Design review: an antibody Fv against a GntR family transcriptional regulator

The target is a GntR family transcriptional regulator from Eubacteriales, possibly one domain of the full protein: MFSIDFRNPKPIYEQLSDSIEKLAIKGILKPDEQLPSVRQLAMELSINPNTIQRAYTALESKGITYSVKGRGSFICPNCKDAINNRLENIKNEIQKLVYEARDIGATDDLISSWIK
The starting design was an antibody Fv with a heavy chain (HC) and a light chain (LC), each numbered sequentially from its first residue: VH: EVQLQESGPSLVKPSQTLSLTCSVTGDSITSRLYSWIRKFPGNKLEYMGYILSSGRADYHPSLKSRISITRDTSKNQHYLQLSSVTTEDTATYYCANGPGFYWGEGTLVTVSA VL: DIVLTQSPATLSVTPGDSVSLSCRASQSVYDNIHWYQQKSHESPRLLIKYTNQLFSGIPSRFSGSGSGTDFTLSINSVETEDFGMYFCQQLDYLPFTFGGGTKLEIK

Backbone model:
């Protein structure tokens, strides 16, 4: 579930936040589900508690989790909205790149062949 | 207090499999990450790999084709297997609680014909 | 892999001197540095975890500082039992790489 990987070039806090986000997107972590405490997860993974806190802070800033004082961190009921906003931004960037490709002479057939 | 002890052969022939056991007292091997680390002649330390509290292991990419870390939770032991050894695998092998909170005594393994 | 460069390679001092050992990371590791001591014929012993946290049972003459890429282990008033090898380890990226070590020896 929460895994770290030798070949992943990202720092451990990003690997953790990406893993939790992916589980939330897939519905494996459900709305309002409580994440392990920073202290417990740091102990289980033998990782710096500051690293776990950094991962949880990143998730909250992305709108994937919310905090309840004295209770911990929870999966946002509206994390689908945050995900949809990220997808819309990705769509816009793809469209920008397609426009640039057309400007330098790429045909629509060529561009479409890149998405197979 | 957490104590770790490595055991296994001190001499292994090239092309054979090196097998070591780490016996742990004072902590459950399922409570946190446990590591294997080796020290080459010349004082170079290499982090070989880990086994997580879940039982999932992962390894340094340079060793991945020939290393295995496993455990037996009923004996509170974890194991290192390194296949197809060469003289370049001669080192002192350590097991450790976490990435290095407490270390075993270490065992020198010499790979020689 | 993250490269940790320790300097100096060898440090010759008299008991009672205060010393600083350097560890530089090839990229930021935040506060994720451990410091170990290894005396002849002994296993490594953790001195400082996560940059500046003194490990249980370690004398207070040892301290750590730094952040990001530059880290320091300080020994205030070196004692005769302190001579040996000192290694840093980063814990922000896998694999958890070690530095090449600094030998602290008696002058």
């Amino acid at each position: 579930m929460f895994s770290i990987d030798f070949r992943n070039p990202k720092p451990i806090y990003e690997q953790l936040s990406d893993s939790i986000e992916k589980l939330a997107i897939k519905g494996i972590l459900k709305p309002d589900e409580q994440l392990p405490s920073v202290r417990q997860l740091a102990m289980e993974l033998s990782i710096n508690p500051n690293t776990i806190q950094r991962a949880y802070t990143a998730l909250e800033s992305k709108g994937i989790t919310y905090s309840v004082k004295g209770r911990g961190s929870f999966i946002c009921p509206n994390c689908k909205d945050a995900i949809n906003n990220r997808l819309e931004n990705i769509k816009n960037e793809i469209q920008k790149l397609v426009y640039e490709a057309r400007d330098i002479g790429a045909t629509d057939d060529l561009i479409s062949s890149w998405i197979k | 207090e957490v104590q770790l002890q490595e055991s296994g052969p001190s001499l292994v022939k090239p092309s054979q499999t090196l097998s070591l056991t780490c016996s742990v007292t004072g902590d459950s091997i399922t409570s946190r990450l446990y590591s294997w680390i080796r020290k080459f002649p010349g004082n170079k330390l290499e982090y070989m790999g880990y086994i997580l509290s879940s039982g999932r292991a992962d390894y340094h990419p340079s060793l991945k084709s020939r290393i295995s870390i496993t455990r037996d939770t009923s004996k509170n032991q974890h194991y290192l297997q390194l296949s197809s050894v060469t003289t370049e695998d001669t080192a002192t092998y350590y097991c450790a609680n976490g990435p290095g909170f407490y270390w075993g005594e270490g065992t020198l393994v010499t790979v020689s014909a | 892999d993250i490269v940790l460069t320790q300097s100096p390679a060898t440090l010759s001092v008299t008991p009672g001197d205060s010393v600083s050992l350097s560890c530089r990371a090839s990229q930021s590791v935040y506060d994720n540095i451990h410091w170990y001591q290894q005396k002849s014929h002994e296993s490594p012993r953790l001195l400082i975890k996560y940059t500046n946290q003194l490990f249980s049972g370690i004398p207070s003459r040892f301290s750590g500082s730094g952040s990001g890429t530059d880290f320091t282990l300080s020994i205030n008033s070196v004692e005769t039992e302190d001579f040996g090898m000192y290694f840093c380890q980063q814990l922000d990226y896998l694999p958890f790489t070690f530095g090449g070590g600094t030998k602290l020896e008696i002058k």
All structures and binding outcomes in this review came out of computer models; none was measured at the bench.

1. The first candidate carried HC S31N, in CDR-H1. S31 sat at the rim of the interface, making only glancing contact with target M43 and E44 on a helix. Once S31N was made, the binder was predicted to grip the target about as tightly as the starting design, which remained the reference. N31 made the same glancing contact. Both side chains are small and polar, so the exchange probably offered the target little that was new.

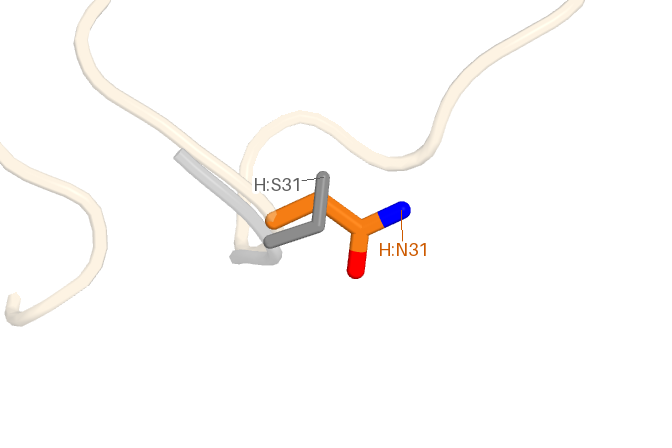
HC S31N with the old side chain in gray and the new one in orange; no target residue (these are drawn in blue) lies close enough to appear. Each close-up shows one of several predicted models, with close polar atoms joined by dashes; the text goes by what most predictions agree on, which may be fewer bonds.

2. The next mutation was HC D58A, in CDR-H2. The D58 side chain hydrogen-bonded to the backbone of target F6 and packed against F6, although it also lay near target D5, another acid. Incorporating D58A was predicted to reduce affinity, and the reference was kept. The model could not place the variant confidently, so its contacts could not be read. A likely reason is that alanine, small and nonpolar, cannot replace the hydrogen bond to F6.

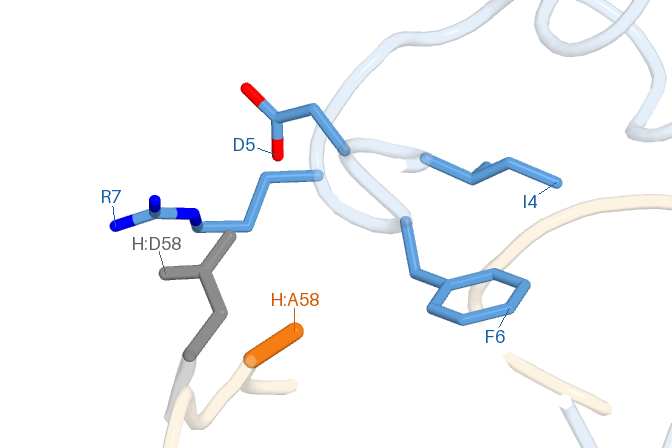
HC D58A beside target I4, D5, F6 and R7.

3. Attention moved to CDR-L3 with LC F96I. F96 packed against target I12, a helix residue. The F96I variant looked, by prediction, like a far worse binder than the reference, and it was not carried forward. Again the model gave no reliable placement from which to read new contacts. Isoleucine is greasy enough for this spot but has no aromatic ring, so the loss may reflect a need for the ring's broad, flat surface against I12.

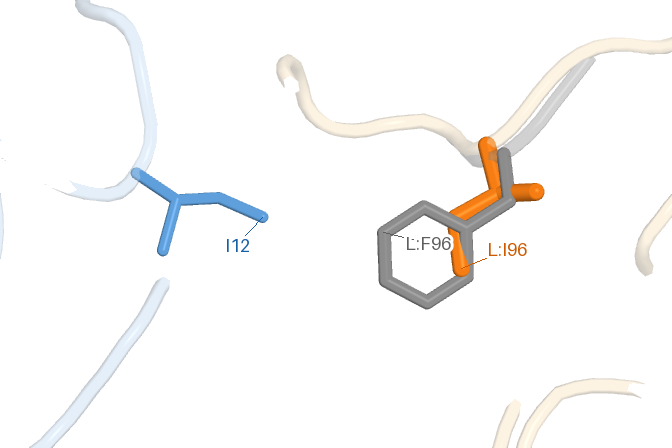
LC F96I beside target I12.

4. HC S53P altered the tip of CDR-H2, where S53 only brushed target E44. With S53P introduced, the interaction between binder and target was predicted to strengthen, and P53 became part of the reference. The local contact hardly changed: P53 also just grazed E44. Elsewhere, HC L33 lost its backbone hydrogen bond to target S46, which would not be expected to help. The contacts therefore did not explain the gain.

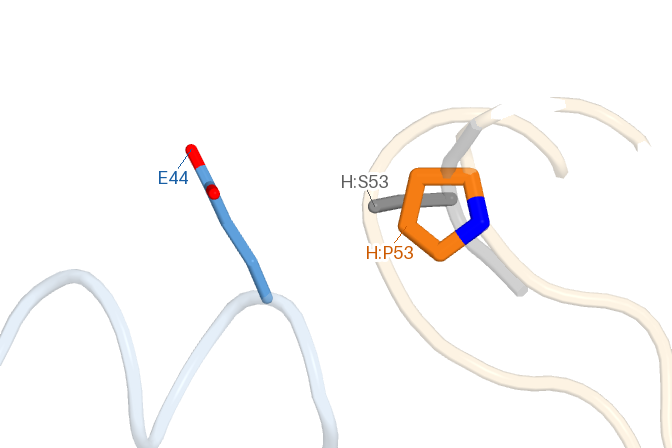
HC S53P beside target E44.

5. HC Y50W was made on the reference containing P53. Y50, in CDR-H2, lay over the loop at the target's N-terminal end, where its side chain hydrogen-bonded to the backbone of I4 and packed on I4 and F6. Once Y50W was made, the binder was predicted to grip the target far more tightly than the reference did, and W50 was carried forward. W50 still packed on I4 and F6 but gave up the hydrogen bond. HC R56 also lost its hydrogen bond to the I4 backbone, and LC L94 moved its packing from I4 to I12. The larger aromatic surface of tryptophan probably outweighed the lost polar contacts.

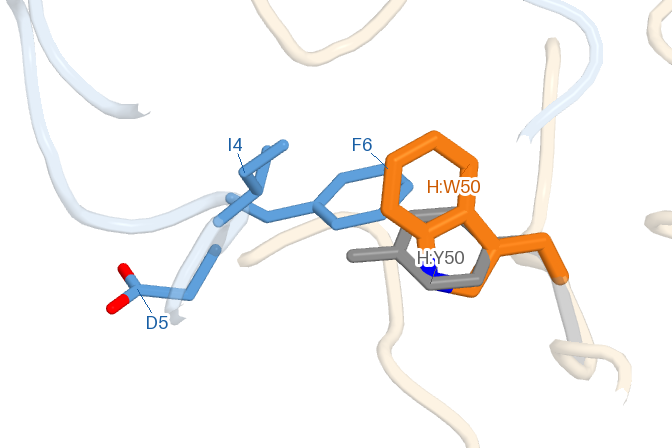
HC Y50W beside target I4, D5 and F6.

6. The same position was revisited with HC W50F. W50 packed on target I4 and F6, with no hydrogen bond of its own. Incorporating W50F was predicted to reduce affinity, so W50 stayed in the reference. F50 still packed on both residues, the R56 hydrogen bond to the I4 backbone returned, and LC L94 moved back from I12 to I4. Phenylalanine is aromatic but smaller than tryptophan, so the size of the ring system, and not aromaticity alone, seemed to matter here.

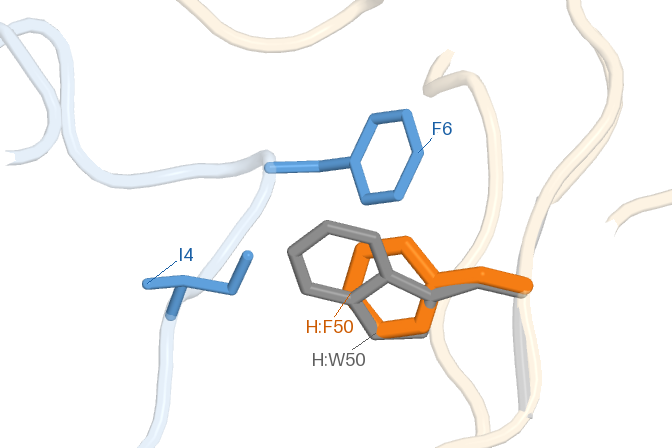
HC W50F beside target I4 and F6.

7. This candidate paired HC G98M, in CDR-H3, with LC F96Y, in CDR-L3. G98 only skimmed target S46, while F96 packed on I12. The G98M/F96Y variant looked, by prediction, like a much worse binder than the reference, and neither mutation was kept. M98 now packed on S46, Y96 still packed on I12, and HC L33 shifted its packing from target L45 to S46. Neither mutation was isolated, so the loss could not be assigned to one of them. It did show that more contact with S46 was not enough to earn a better prediction.

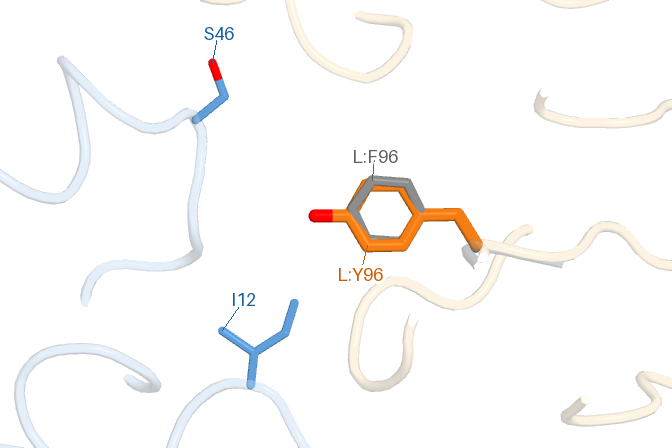
LC F96Y, with target I12 and S46 drawn.

8. HC G98Y tested the CDR-H3 glycine alone. As before, G98 made only marginal contact with target S46. With G98Y introduced, the interaction was predicted to weaken severely, and the glycine was retained. The model could not settle on a placement for this variant, leaving no new contacts to describe. Glycine has no side chain, and the space beside S46 was probably too tight for a bulky tyrosine.

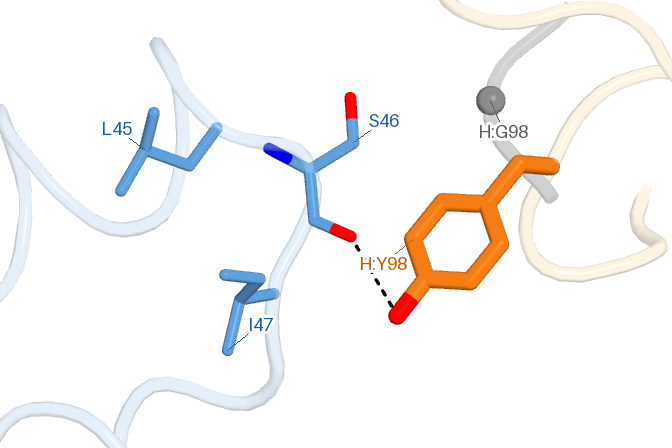
HC G98Y beside target L45, S46 and I47.

9. LC P95A fell in CDR-L3, where P95 packed on target F6. Once P95A was made, the binder was predicted to grip the target far more loosely than the reference did, so P95 stayed. A95 still packed on F6. Nearby, LC D92 gained a salt bridge with target R54, while LC Y30 no longer packed on target Y13. Alanine offers F6 a smaller surface than proline does, but the contacts did not account for so large a loss.

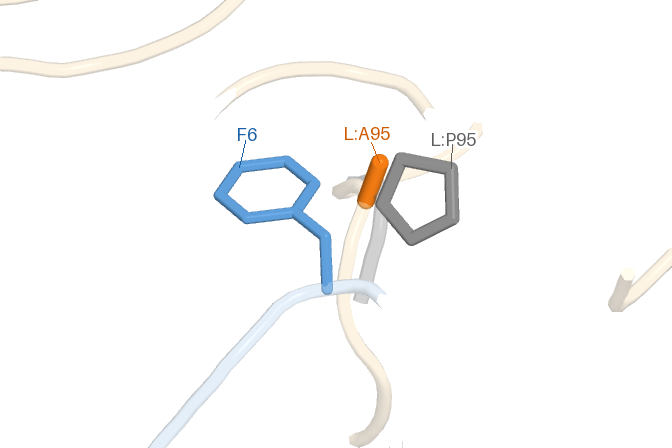
LC P95A beside target F6.

10. HC Y59T replaced a large aromatic residue of CDR-H2 with a small polar one. Y59 had touched target F6 only lightly. Incorporating Y59T was predicted to leave affinity essentially unaltered, and the reference did not change. T59 made a similarly light contact with F6. With so little of Y59 engaged, there was probably not much binding surface to lose.

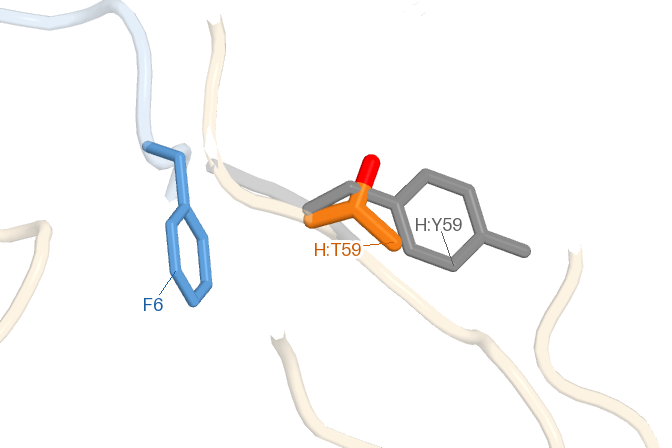
HC Y59T beside target F6.

11. This candidate combined LC Y30A, in CDR-L1, with LC D92E, in CDR-L3. Y30 packed on target Y13 and R54, while D92 held I12 through a hydrogen bond between the two backbones. The Y30A/D92E variant looked, by prediction, like a better binder than the reference, and both mutations were carried forward. A30 did no more than graze R54. E92 kept the backbone bond to I12, packed on P11 and formed a salt bridge with R54, and HC F101 now packed on S46. The longer acidic side chain of glutamate pairing with basic R54 may have helped, but the two mutations were never separated, so the credit remains shared.

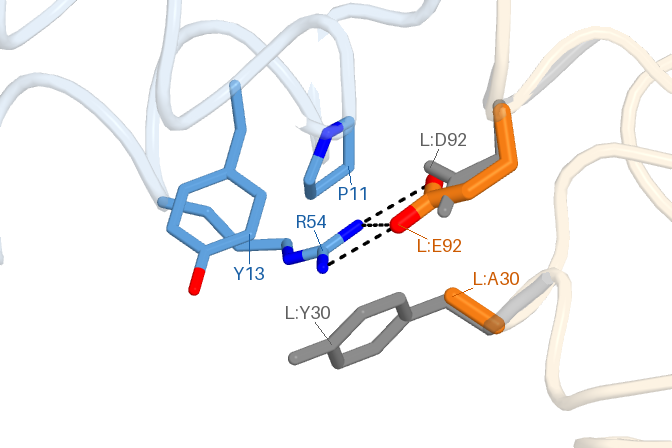
LC Y30A and D92E beside target P11, Y13 and R54.

12. Two acidic positions changed together in HC D58E/LC D31A. In the updated reference, the HC D58 side chain hydrogen-bonded to the F6 backbone, packed on F6 and formed a salt bridge with target R7, despite lying near D5. LC D31, in CDR-L1, hydrogen-bonded to target N48 and N50. With D58E/D31A introduced, the interaction was predicted to weaken greatly, and both aspartates were kept. E58 still packed on F6 and lay near D5, but it lost the hydrogen bond and the salt bridge. A31 had no lasting contact with the target. The loss of polar contacts at both sites is a plausible cause, though their shares could not be told apart.

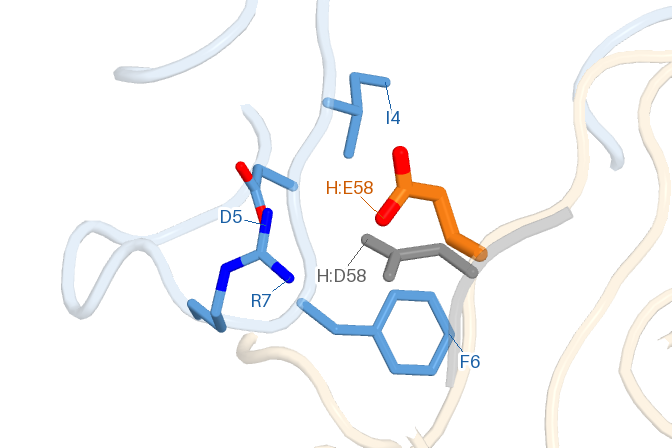
HC D58E beside target I4, D5, F6 and R7.

13. LC N32T was a single mutation in CDR-L1. N32 hydrogen-bonded to target N48 and T51, at the start of a helix. Once N32T was made, the binder was predicted to grip the target far more loosely than the reference did, and N32 was retained. T32 packed on N48 but made neither hydrogen bond. Threonine is polar too, but it is smaller and lacks asparagine's amide group, which probably left this polar patch of the target poorly matched.

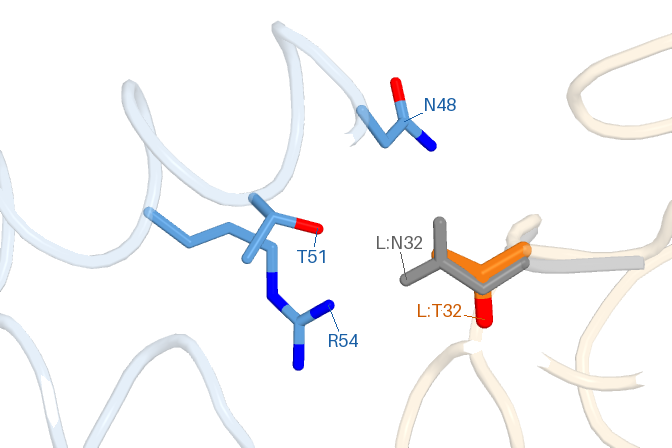
LC N32T beside target N48, T51 and R54.

14. The next pair was HC P99L, in CDR-H3, and LC Y93F, in CDR-L3. P99 came only marginally near target S46, whereas Y93 packed on K10 and P11. Incorporating P99L/Y93F was predicted to reduce affinity sharply, and neither mutation was adopted. L99 packed on S46, F93 kept its packing on K10 and P11, and LC N32 added packing on N48. On contacts alone this candidate looked no poorer than the reference, so the loss went unexplained and could not be assigned to either mutation.

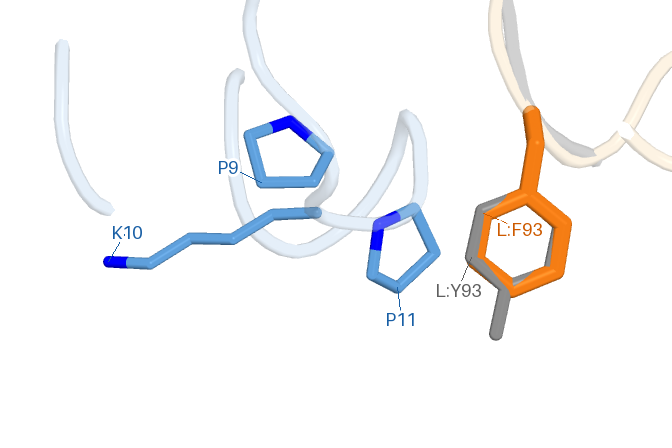
LC Y93F beside target P9, K10 and P11.

15. HC S31R put a long, positively charged side chain at the CDR-H1 position tried first. In the current reference, S31 made slight contact with target E44. The S31R variant looked, by prediction, like neither a better nor a worse binder than the reference, which stood. R31 brushed M43 and E44 without settling on either. An arginine near a glutamate might be expected to form a salt bridge, but none appeared, which fits the flat result.

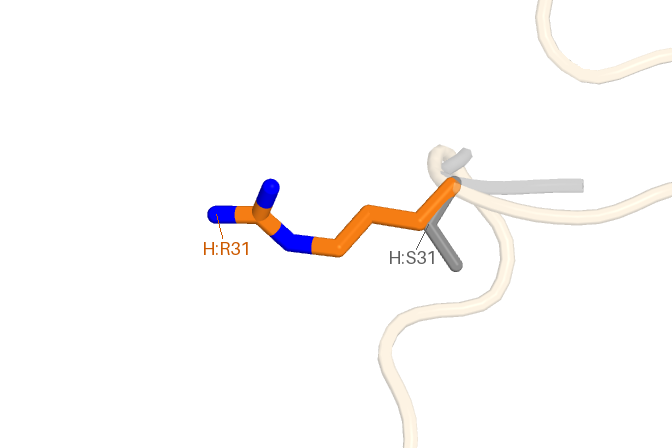
HC S31R, with no target residue close enough to be drawn.

16. This candidate joined HC S31N to LC D31Q, two residues that share a number but sit on different chains. HC S31 grazed target E44, while LC D31 hydrogen-bonded to N48 and N50. With S31N/D31Q introduced, the interaction was predicted to weaken, and the reference stood. N31 still only grazed E44, and Q31 made no lasting contact with the target. Because HC S31N alone had looked neutral in the starting design, LC D31Q is the likelier source of the loss. Glutamine is polar but uncharged, and it did not recover the lost hydrogen bonds.

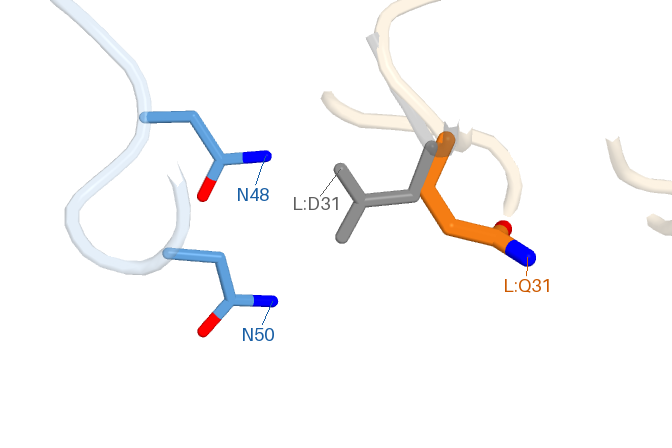
LC D31Q beside target N48 and N50.

The best design overall was the reference left by candidate 11, carrying HC Y50W/S53P and LC Y30A/D92E. It was predicted to bind far better than the starting design: VH: EVQLQESGPSLVKPSQTLSLTCSVTGDSITSRLYSWIRKFPGNKLEYMGWILPSGRADYHPSLKSRISITRDTSKNQHYLQLSSVTTEDTATYYCANGPGFYWGEGTLVTVSA VL: DIVLTQSPATLSVTPGDSVSLSCRASQSVADNIHWYQQKSHESPRLLIKYTNQLFSGIPSRFSGSGSGTDFTLSINSVETEDFGMYFCQQLEYLPFTFGGGTKLEIK

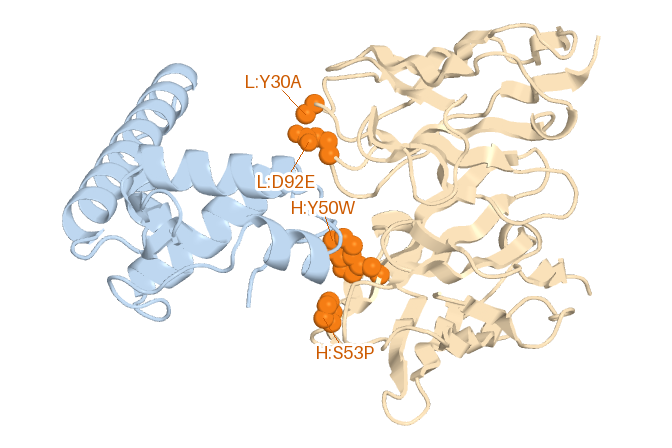
The whole final complex, with the target in pale blue, the binder in pale orange and the side chains that differ from the start as orange spheres.

What this target wants from a binder, as far as the predictions go, is a large aromatic surface at one end of the site and well-matched polar groups at the other. Around target I4 and F6, they favored tryptophan at HC 50 over both tyrosine and phenylalanine. Beside it, HC 58 was best left as aspartate, which reached the F6 backbone and R7. Alanine did worse there, and glutamate did worse in a pair.

Around target N48, N50 and T51, the predictions favored asparagine at LC 32 and, with less certainty, aspartate at LC 31, whose replacements were tried only in pairs. Glutamate at LC 92 is worth keeping for its salt bridge with R54, though its benefit was never separated from that of alanine at LC 30. Phenylalanine at LC 96 suited I12 better than isoleucine did, while tyrosine there was tested only alongside another mutation. Proline was favored at LC 95 and at HC 53, for reasons the contacts did not reveal.

The predictions advise against bulk at HC 98: tyrosine did badly alone and methionine did badly in a pair. They also caution against changing HC P99 and LC Y93 together. HC 31 and HC 59 tolerated the changes tried, so they look like poor places to seek affinity but possible places to adjust other properties. Finally, added contacts were an unreliable guide, since several candidates gained packing or a salt bridge and were still predicted to bind less well.